# Fitting a helical minibinder to a fimbrial protein

How do you hold on to a surface that offers so little to grip? Our target was a fimbrial protein from Enterobacterales, and the site was a patch of strands and loops rich in glycine, alanine and threonine, with several acidic side chains among them. A 94-residue minibinder addressed it with two helices.

The target sequence: MFRIGLIASACFAAVGVSNAASTGTIEFKGSITASTCSVAIDGKGADGNGIVNMPESSVSDFTTATTSGRTEFNLVLTGCTITAPDTQVGAFFESGANVDTTTGRLINTGTATGVSLQLLDSSANVINVGDAGQKNDGQFIIPDAGGGTLPYSVEYYKDADGTLAGGTVEGTVVYSLMYK

The starting binder: MSAPELLLKVLEAVMLALQMAGPDEREAVRELSKKVAYYYENPEEFTPEGREEVREEAERLLRESKNPSVRRKLEEFLEYLEAYEEEVAREENQ

Backbone model:
């Protein structure tokens, strides 16, 4: 018969260890950069704002597809002041009132129903808007000659819930530049 | 598209070409990108002579490039530059 009571068992399980861990260390990591770029979008000048006009899609386009109307847009970086020679720059698409945090898509504030807007990078990877993973897995470039171009796209996305019905589609997103 | 919008497209194309360029053509594409970036910030200085110089440089780089992605962006560059010139000419004629 084993000494199952192997006491072994019990007692040792970390008794003191668990209780001793009532204190700990929190590490705060971050950075402040002096790097900056101006941004121009969709021909609206260099104020960092823009409008992306998407083509009209039909409800019937979603019979066999979840997405439609994929439209490219670029963030054109100019006048970059970069403090270190290999600094990478990317866009962080921020969460907000018009972002669905469950899906990472932009909420349609227009009259159409059952549709949202999905953002993608230049490799057609879906961008999870508001998600901190963008800081590591997002699209980055190394500016050269004082700038560079960050290519993205946006598309209509048929929501899993709700009824798809025609109407207008409008979405907004706030972005900021990341330097790393 | 307006002239400022077309000039932004010209700049986009050469910046993308530079981002794709390998070591053998990178410096030459960089020099073109610098000129276009300057004219984007100073469009009133982008005279017909400057546009011809930029066109000739882009055409030379297109002929020399063996990189399909760079070649495609230089082709787009030239198309937008021509559209830009047409729009500038239209605006000057009222």
């Amino acid at each position: 018969m084993f000494r199952i009571g192997l006491i072994a068992s019990a007692c040792f399980a970390a008794v003191g260890v668990s209780n001793a861990a009532s204190t700990g260390t929190i590490e705060f990591k971050g950075s402040i950069t002096a790097s900056t770029c101006s941004v121009a979008i969709d021909g609206k000048g260099a104020d960092g704002n823009g409008i992306v006009n998407m083509p009209e899609s039909s409800v019937s386009d979603f019979t066999t597809a979840t997405t439609s109307g994929r439209t490219e847009f670029n963030l054109v970086l100019t006048g970059c002041t970069i403090t270190a020679p290999d600094t990478q720059v990317g866009a962080f698409f921020e969460s907000g009132a018009n972002v669905d945090t469950t899906t990472g898509r932009l909420i349609n504030t227009g009259t159409a129903t059952g549709v949202s807007l999905q953002l993608l990078d230049s490799s057609a990877n879906v961008i999870n808007v508001g998600d901190a993973g963008q800081k590591n897995d997002g699209q980055f470039i190394i500016p050269d000659a004082g700038g560079g171009t960050l290519p993205y796209s946006v598309e209509y996305y048929k929501d899993a819930d709700g009824t798809l019905a025609g109407g207008t589609v409008e979405g907004t997103v706030v972005y900021s530049l990341m330097y790393k | 598209m307006s002239a400022p919008e077309l000039l932004l497209k010209v700049l986009e194309a050469v910046m993308l070409a530079l981002q794709m360029a390998g070591p053998d053509e990178r410096e030459a594409v960089r020099e073109l990108s610098k000129k276009v970036a300057y004219y984007y910030e100073n469009p009133e200085e982008f005279t017909p002579e400057g546009r011809e110089e930029v066109r000739e440089e882009a055409e030379r780089l297109l002929r020399e490039s063996k990189n399909p992605s760079v070649r495609r962006k230089l082709e787009e560059f030239l198309e937008y530059l021509e559209a830009y010139e047409e729009e500038v000419a239209r605006e000057e004629n009222q």

Nothing here was measured: the complexes were predicted, and each effect on binding was computed from them. Every trial was compared with the parent sequence, meaning the best design up to that point.

## 1. Q19Y/K34A

In the binder's first helix, Gln19 touched target Ile141 and Thr149, hydrogen bonding to the latter's backbone. In the second, Lys34 rested on target Ala145. With Q19Y/K34A, predicted affinity fell. No reliable pose emerged, so neither replacement could be singled out.

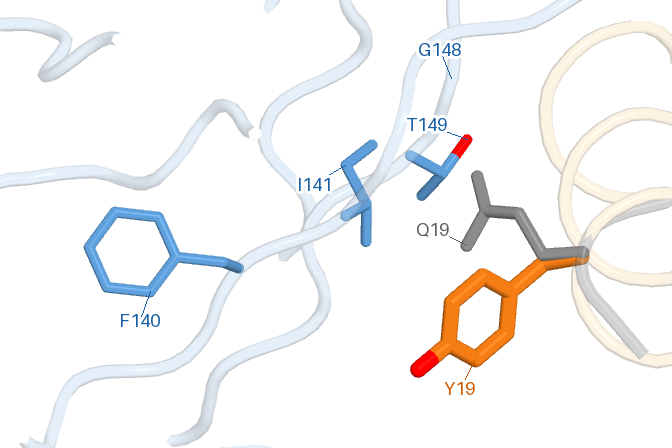
Q19Y overlaid on the parent's pose, with the old side chain gray, the new one orange, and target Phe140, Ile141, Gly148 and Thr149 blue. Each close-up shows one of several predicted models, with close polar atoms joined by dashes; a bond that most other predictions lack is treated as absent in the text.

## 2. S33A

Binder Ser33, in the second helix, only grazed target Ala145. In the model, S33A seemed strongly favorable to binding, and we carried it forward. Alanine still hardly reached the target, but binder Met15 gained contact with Ala145, and Glu12 a backbone hydrogen bond to target Thr149. Perhaps alanine, which favors helices, let the binder settle more closely.

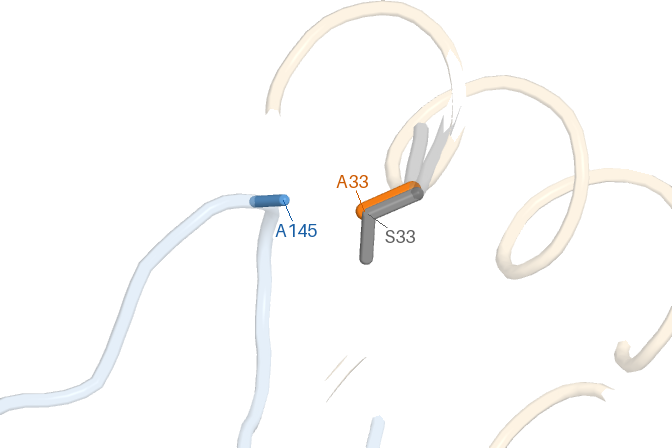
S33A beside target Ala145.

## 3. E12Q

Binder Glu12 touched target Asn74 and Val76 and hydrogen bonded to Asn74 and Thr149, but lay near the like charge of Asp42. If E12Q was made, the binder was expected to bind much worse. The variant had no dependable pose, and the parent's contacts did not explain why removing an apparent repulsion cost so much.

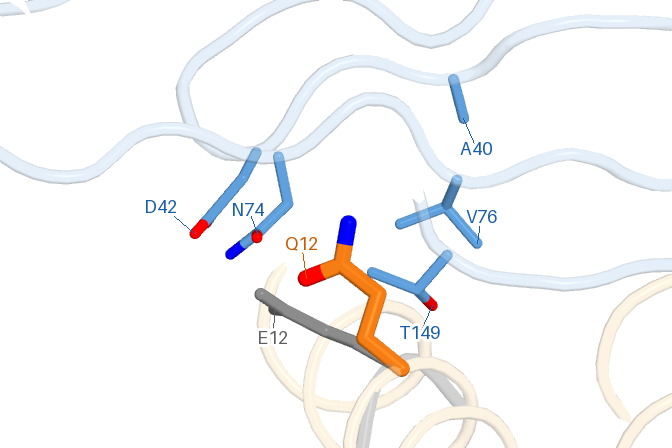
E12Q overlaid on the parent's pose, near target Asp42, Asn74, Val76 and Thr149.

## 4. L8F

Binder Leu8 lay against target Ala40 and Val76. With L8F, computed affinity dropped. The ring reached Ile41, Asp42 and Gly43 as well, but binder Lys9 lost its salt bridge to Asp42, and the contacts gained with S33A disappeared. The extra bulk may have displaced the helix.

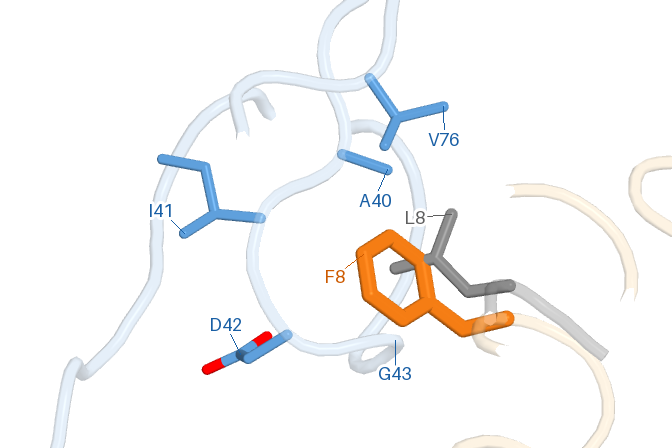
L8F among target Ala40, Ile41, Asp42, Gly43 and Val76.

## 5. M15H

Binder Met15 lay across target Ala145, Gly147 and Gly148. M15H appeared highly favorable to predicted binding and joined the parent sequence. Histidine touched Gly147, Gly148 and Thr149, hydrogen bonding to Thr149 and to the Gly148 backbone, while binder Glu12 gave up its bond to Thr149. Glycine leaves backbone accessible, and a flat, polar ring could plausibly use it as methionine could not.

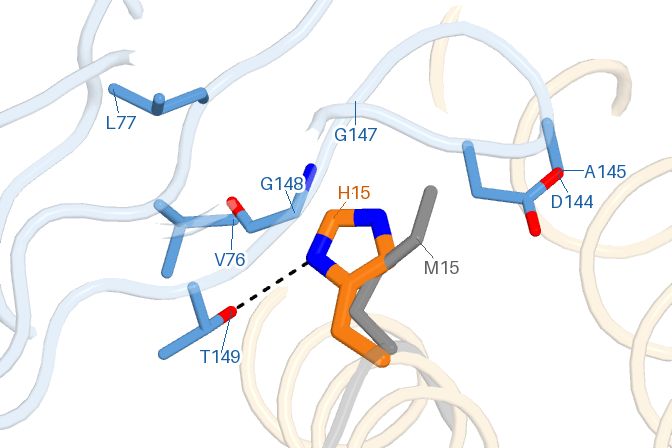
M15H with target Ala145, Gly147, Gly148 and Thr149.

## 6. H15V

Next came valine in place of that histidine and its two hydrogen bonds. If H15V was made, the model expected far weaker binding. Valine touched target Val76, Gly147 and Gly148 but could form neither bond, and binder Gln19 lost contact with target Ile141. Nonpolar contact alone was apparently a poor substitute.

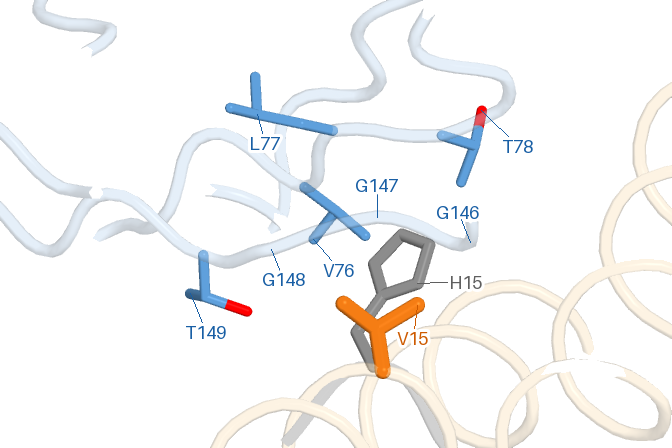
H15V with the old binder overlaid on the new pose, near target Val76, Gly147, Gly148 and Thr149.

## 7. R30Y

Binder Arg30, in the second helix, formed a salt bridge with target Asp144. With R30Y, predicted affinity stayed about where it was, and we kept arginine. Tyrosine lay against Asp144 and Ala145, while binder Arg26 took up a salt bridge to Asp144, which may have compensated.

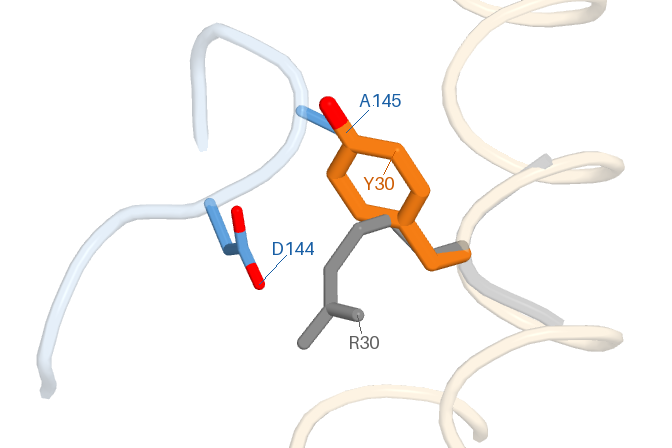
R30Y beside target Asp144 and Ala145.

## 8. L18M

Binder Leu18 leaned on the same Asp144 from the first helix. L18M seemed unfavorable to modelled binding. Methionine added target Ala145, and binder Leu16 reached target Pro151, so the contacts offered no clear reason for the decline.

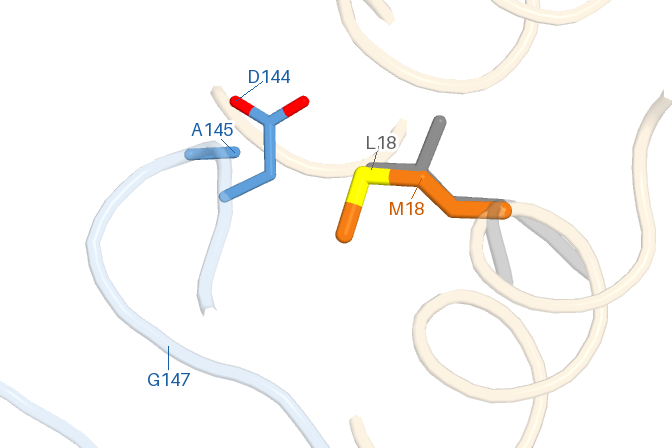
L18M near target Asp144, Ala145 and Gly147.

## 9. E12R/Q19L

Binder Glu12 still hydrogen bonded to target Asn74 near Asp42, while Gln19 touched Ile141 and bonded to the Thr149 backbone. If E12R/Q19L was made, binding was predicted to be much poorer. No trustworthy pose was found. Arginine might have paired with Asp42, but leucine could not keep glutamine's hydrogen bond, and their effects could not be separated.

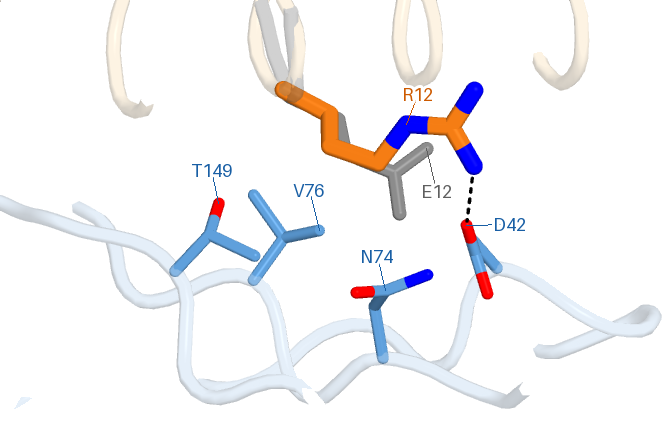
E12R with target Asp42, Asn74, Val76 and Thr149.

## 10. L8N

Binder Leu8 now touched target Ala40, Gly43 and Val76. With L8N, the computed affinity declined. Asparagine hydrogen bonded to the Gly43 backbone, and binder Glu5 paired with target Lys44, but the Ala40 contact was gone. The polar gains probably did not repay the loss of leucine's hydrophobic cover.

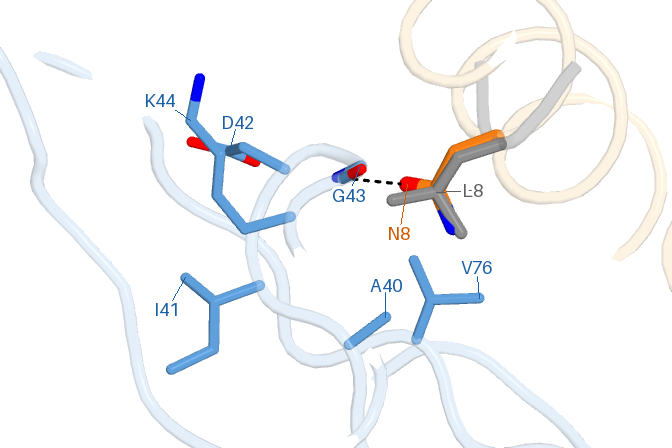
L8N near target Ala40, Gly43, Lys44 and Val76.

## 11. E5Y

Near the start of the first helix, binder Glu5 touched target Gly43. E5Y seemed inconsequential for predicted binding and was not retained. Tyrosine hydrogen bonded to target Asp42, while binder Leu8 lost Gly43, suggesting a roughly even trade.

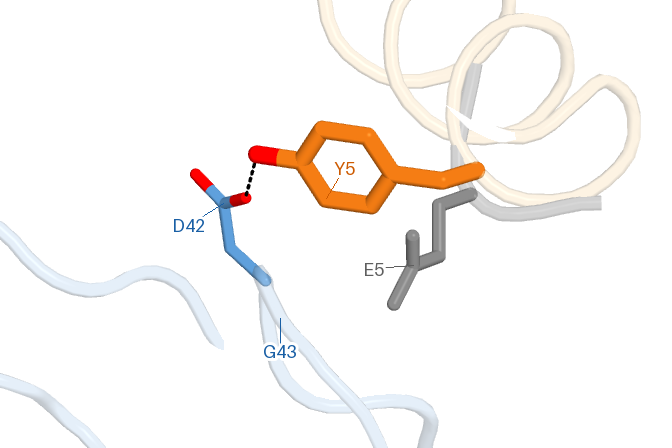
E5Y beside target Asp42 and Gly43.

## 12. E12V/L16F

Binder Glu12 sat on target Asn74 and Val76, close to Asp42, and one turn along, Leu16 touched Thr149. If E12V/L16F was made, the binder was expected to bind better, and both replacements entered the parent sequence. Valine lay against Asp42 and Val76, and phenylalanine spread over Asn74, Thr149 and Pro151. Relief of charge repulsion and broader packing may both have helped. Neither replacement was tested alone, and E12Q had shown that simply removing the charge was not enough.

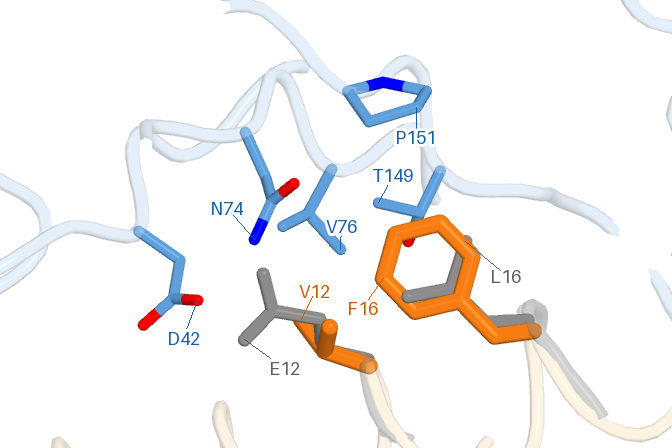
E12V/L16F with target Asp42, Asn74, Val76, Thr149 and Pro151.

## 13. F16K/L18G

Binder Phe16 covered those three target residues, and Leu18 touched Asp144. With F16K/L18G, modelled affinity went down. Lysine made just a hydrogen bond to Asn74, and glycine had no lasting contact. Despite gains elsewhere, lost packing at either position, or glycine's tendency to loosen a helix, could have been responsible.

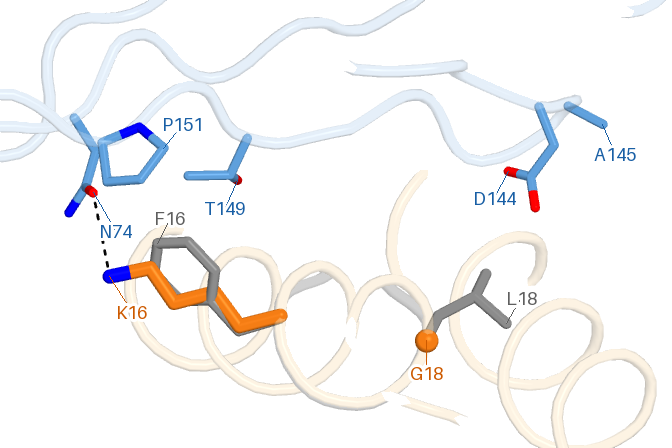
F16K/L18G near target Asn74, Asp144, Thr149 and Pro151.

## 14. K34E

Binder Lys34 rested on target Ala145. K34E appeared to make little difference to predicted binding, so lysine stayed. Glutamate kept the same contact, suggesting that charge mattered little here.

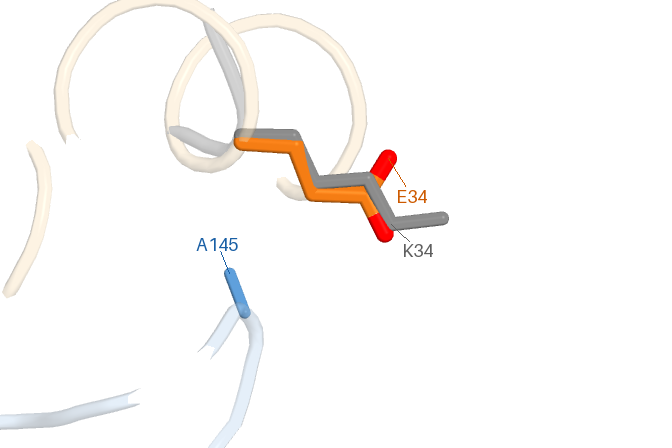
K34E beside target Ala145.

## 15. L18H/Q19A

Binder Leu18 touched target Asp144, and Gln19 engaged Ile141 and the Thr149 backbone. If L18H/Q19A was made, the model expected weaker binding. The new histidine only brushed Asp144, alanine made no consistent contact, and binder His15 switched its backbone partner from target Gly148 to Gly146. Either replacement could have loosened this end of the helix's grip.

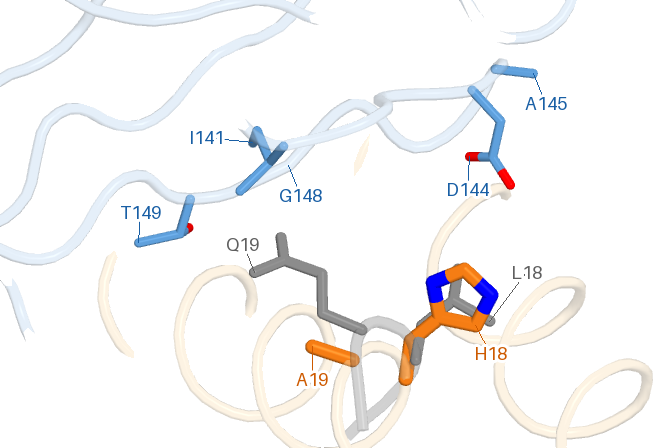
L18H/Q19A near target Ile141, Asp144, Gly148 and Thr149.

## 16. A33F

Binder Ala33 scarcely reached target Ala145. With A33F, predicted affinity fell sharply. Phenylalanine made contact with Ala145 and Gly147, yet so large a ring may have crowded this loop. Alanine's advantage over both serine and phenylalanine suggested a preference for something small and nonpolar.

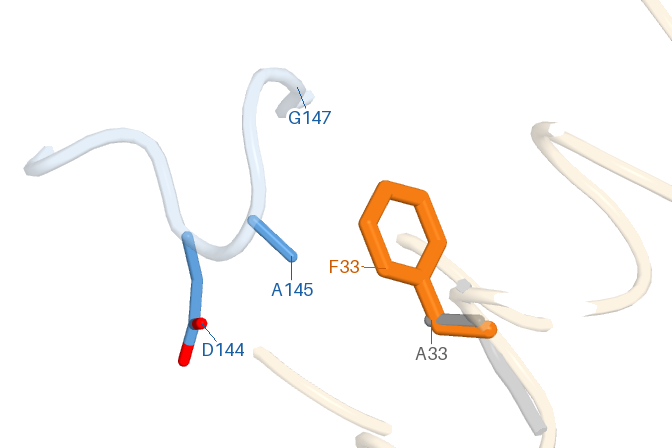
A33F near target Asp144, Ala145 and Gly147.

## 17. L8Y

Binder Leu8 lay on target Ala40, Asp42 and Val76. L8Y seemed unfavorable to computed binding. Tyrosine added Ile41 and Gly43 and hydrogen bonded to the Ile41 backbone, but binder Lys9 lost its salt bridge to Asp42, and Val12 lost both its contacts. Like phenylalanine, the ring apparently gained at its neighbors' expense.

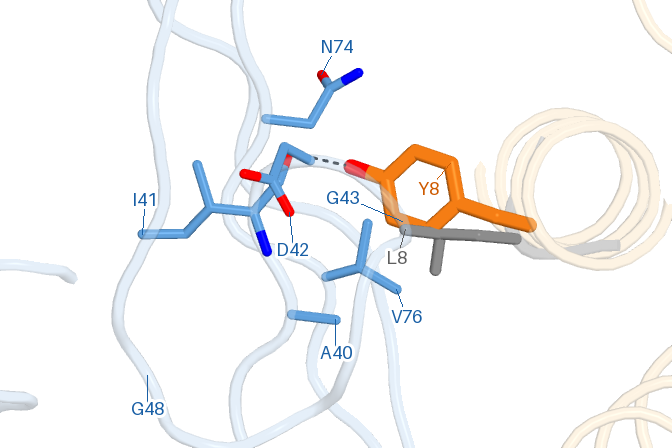
L8Y among target Ala40, Ile41, Asp42, Gly43 and Val76.

## What the target asked for

The best design carried E12V/M15H/L16F/S33A. Its interface was modelled with confidence, and it was predicted to bind far better than the starting binder.

Its sequence: MSAPELLLKVLVAVHFALQMAGPDEREAVRELAKKVAYYYENPEEFTPEGREEVREEAERLLRESKNPSVRRKLEEFLEYLEAYEEEVAREENQ

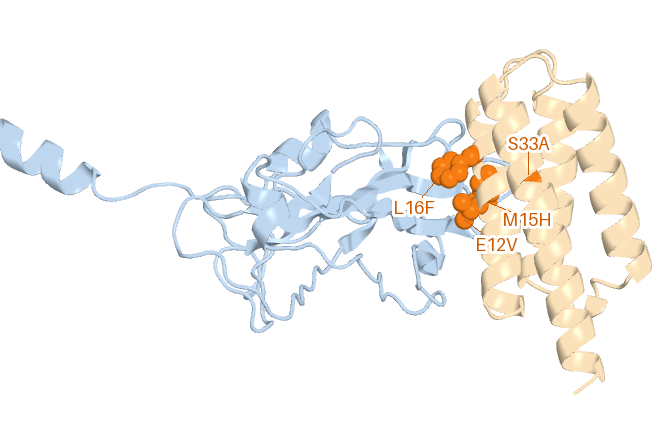
The final complex, with the target pale blue, the binder pale orange, and side chains that differ from the start as orange spheres.

So what did the predictions favor? The binder's first helix carried most of the interface. They favored an aliphatic leucine at position 8, over target Ala40 and Val76, with binder Lys9 pairing with target Asp42. They favored a compact valine at 12 together with an aromatic ring at 16, covering the target from Val76 to Pro151. At 15 they strongly favored histidine, hydrogen bonded to target Gly148 and Thr149. Binder Leu18 and Gln19 were best left in place, although glutamine was only ever replaced alongside another residue.

On the second helix, the predictions favored a small, nonpolar residue at 33 and tolerated the single replacements tried at 30 and 34, as they did at 5 on the first. They argued against aromatic bulk at 8 or 33, asparagine at 8, glutamine at 12, valine at 15 and methionine at 18. On this surface, a side chain that touched more of the target often left the binder with lower predicted affinity, so each new contact had to be weighed against what its neighbors gave up.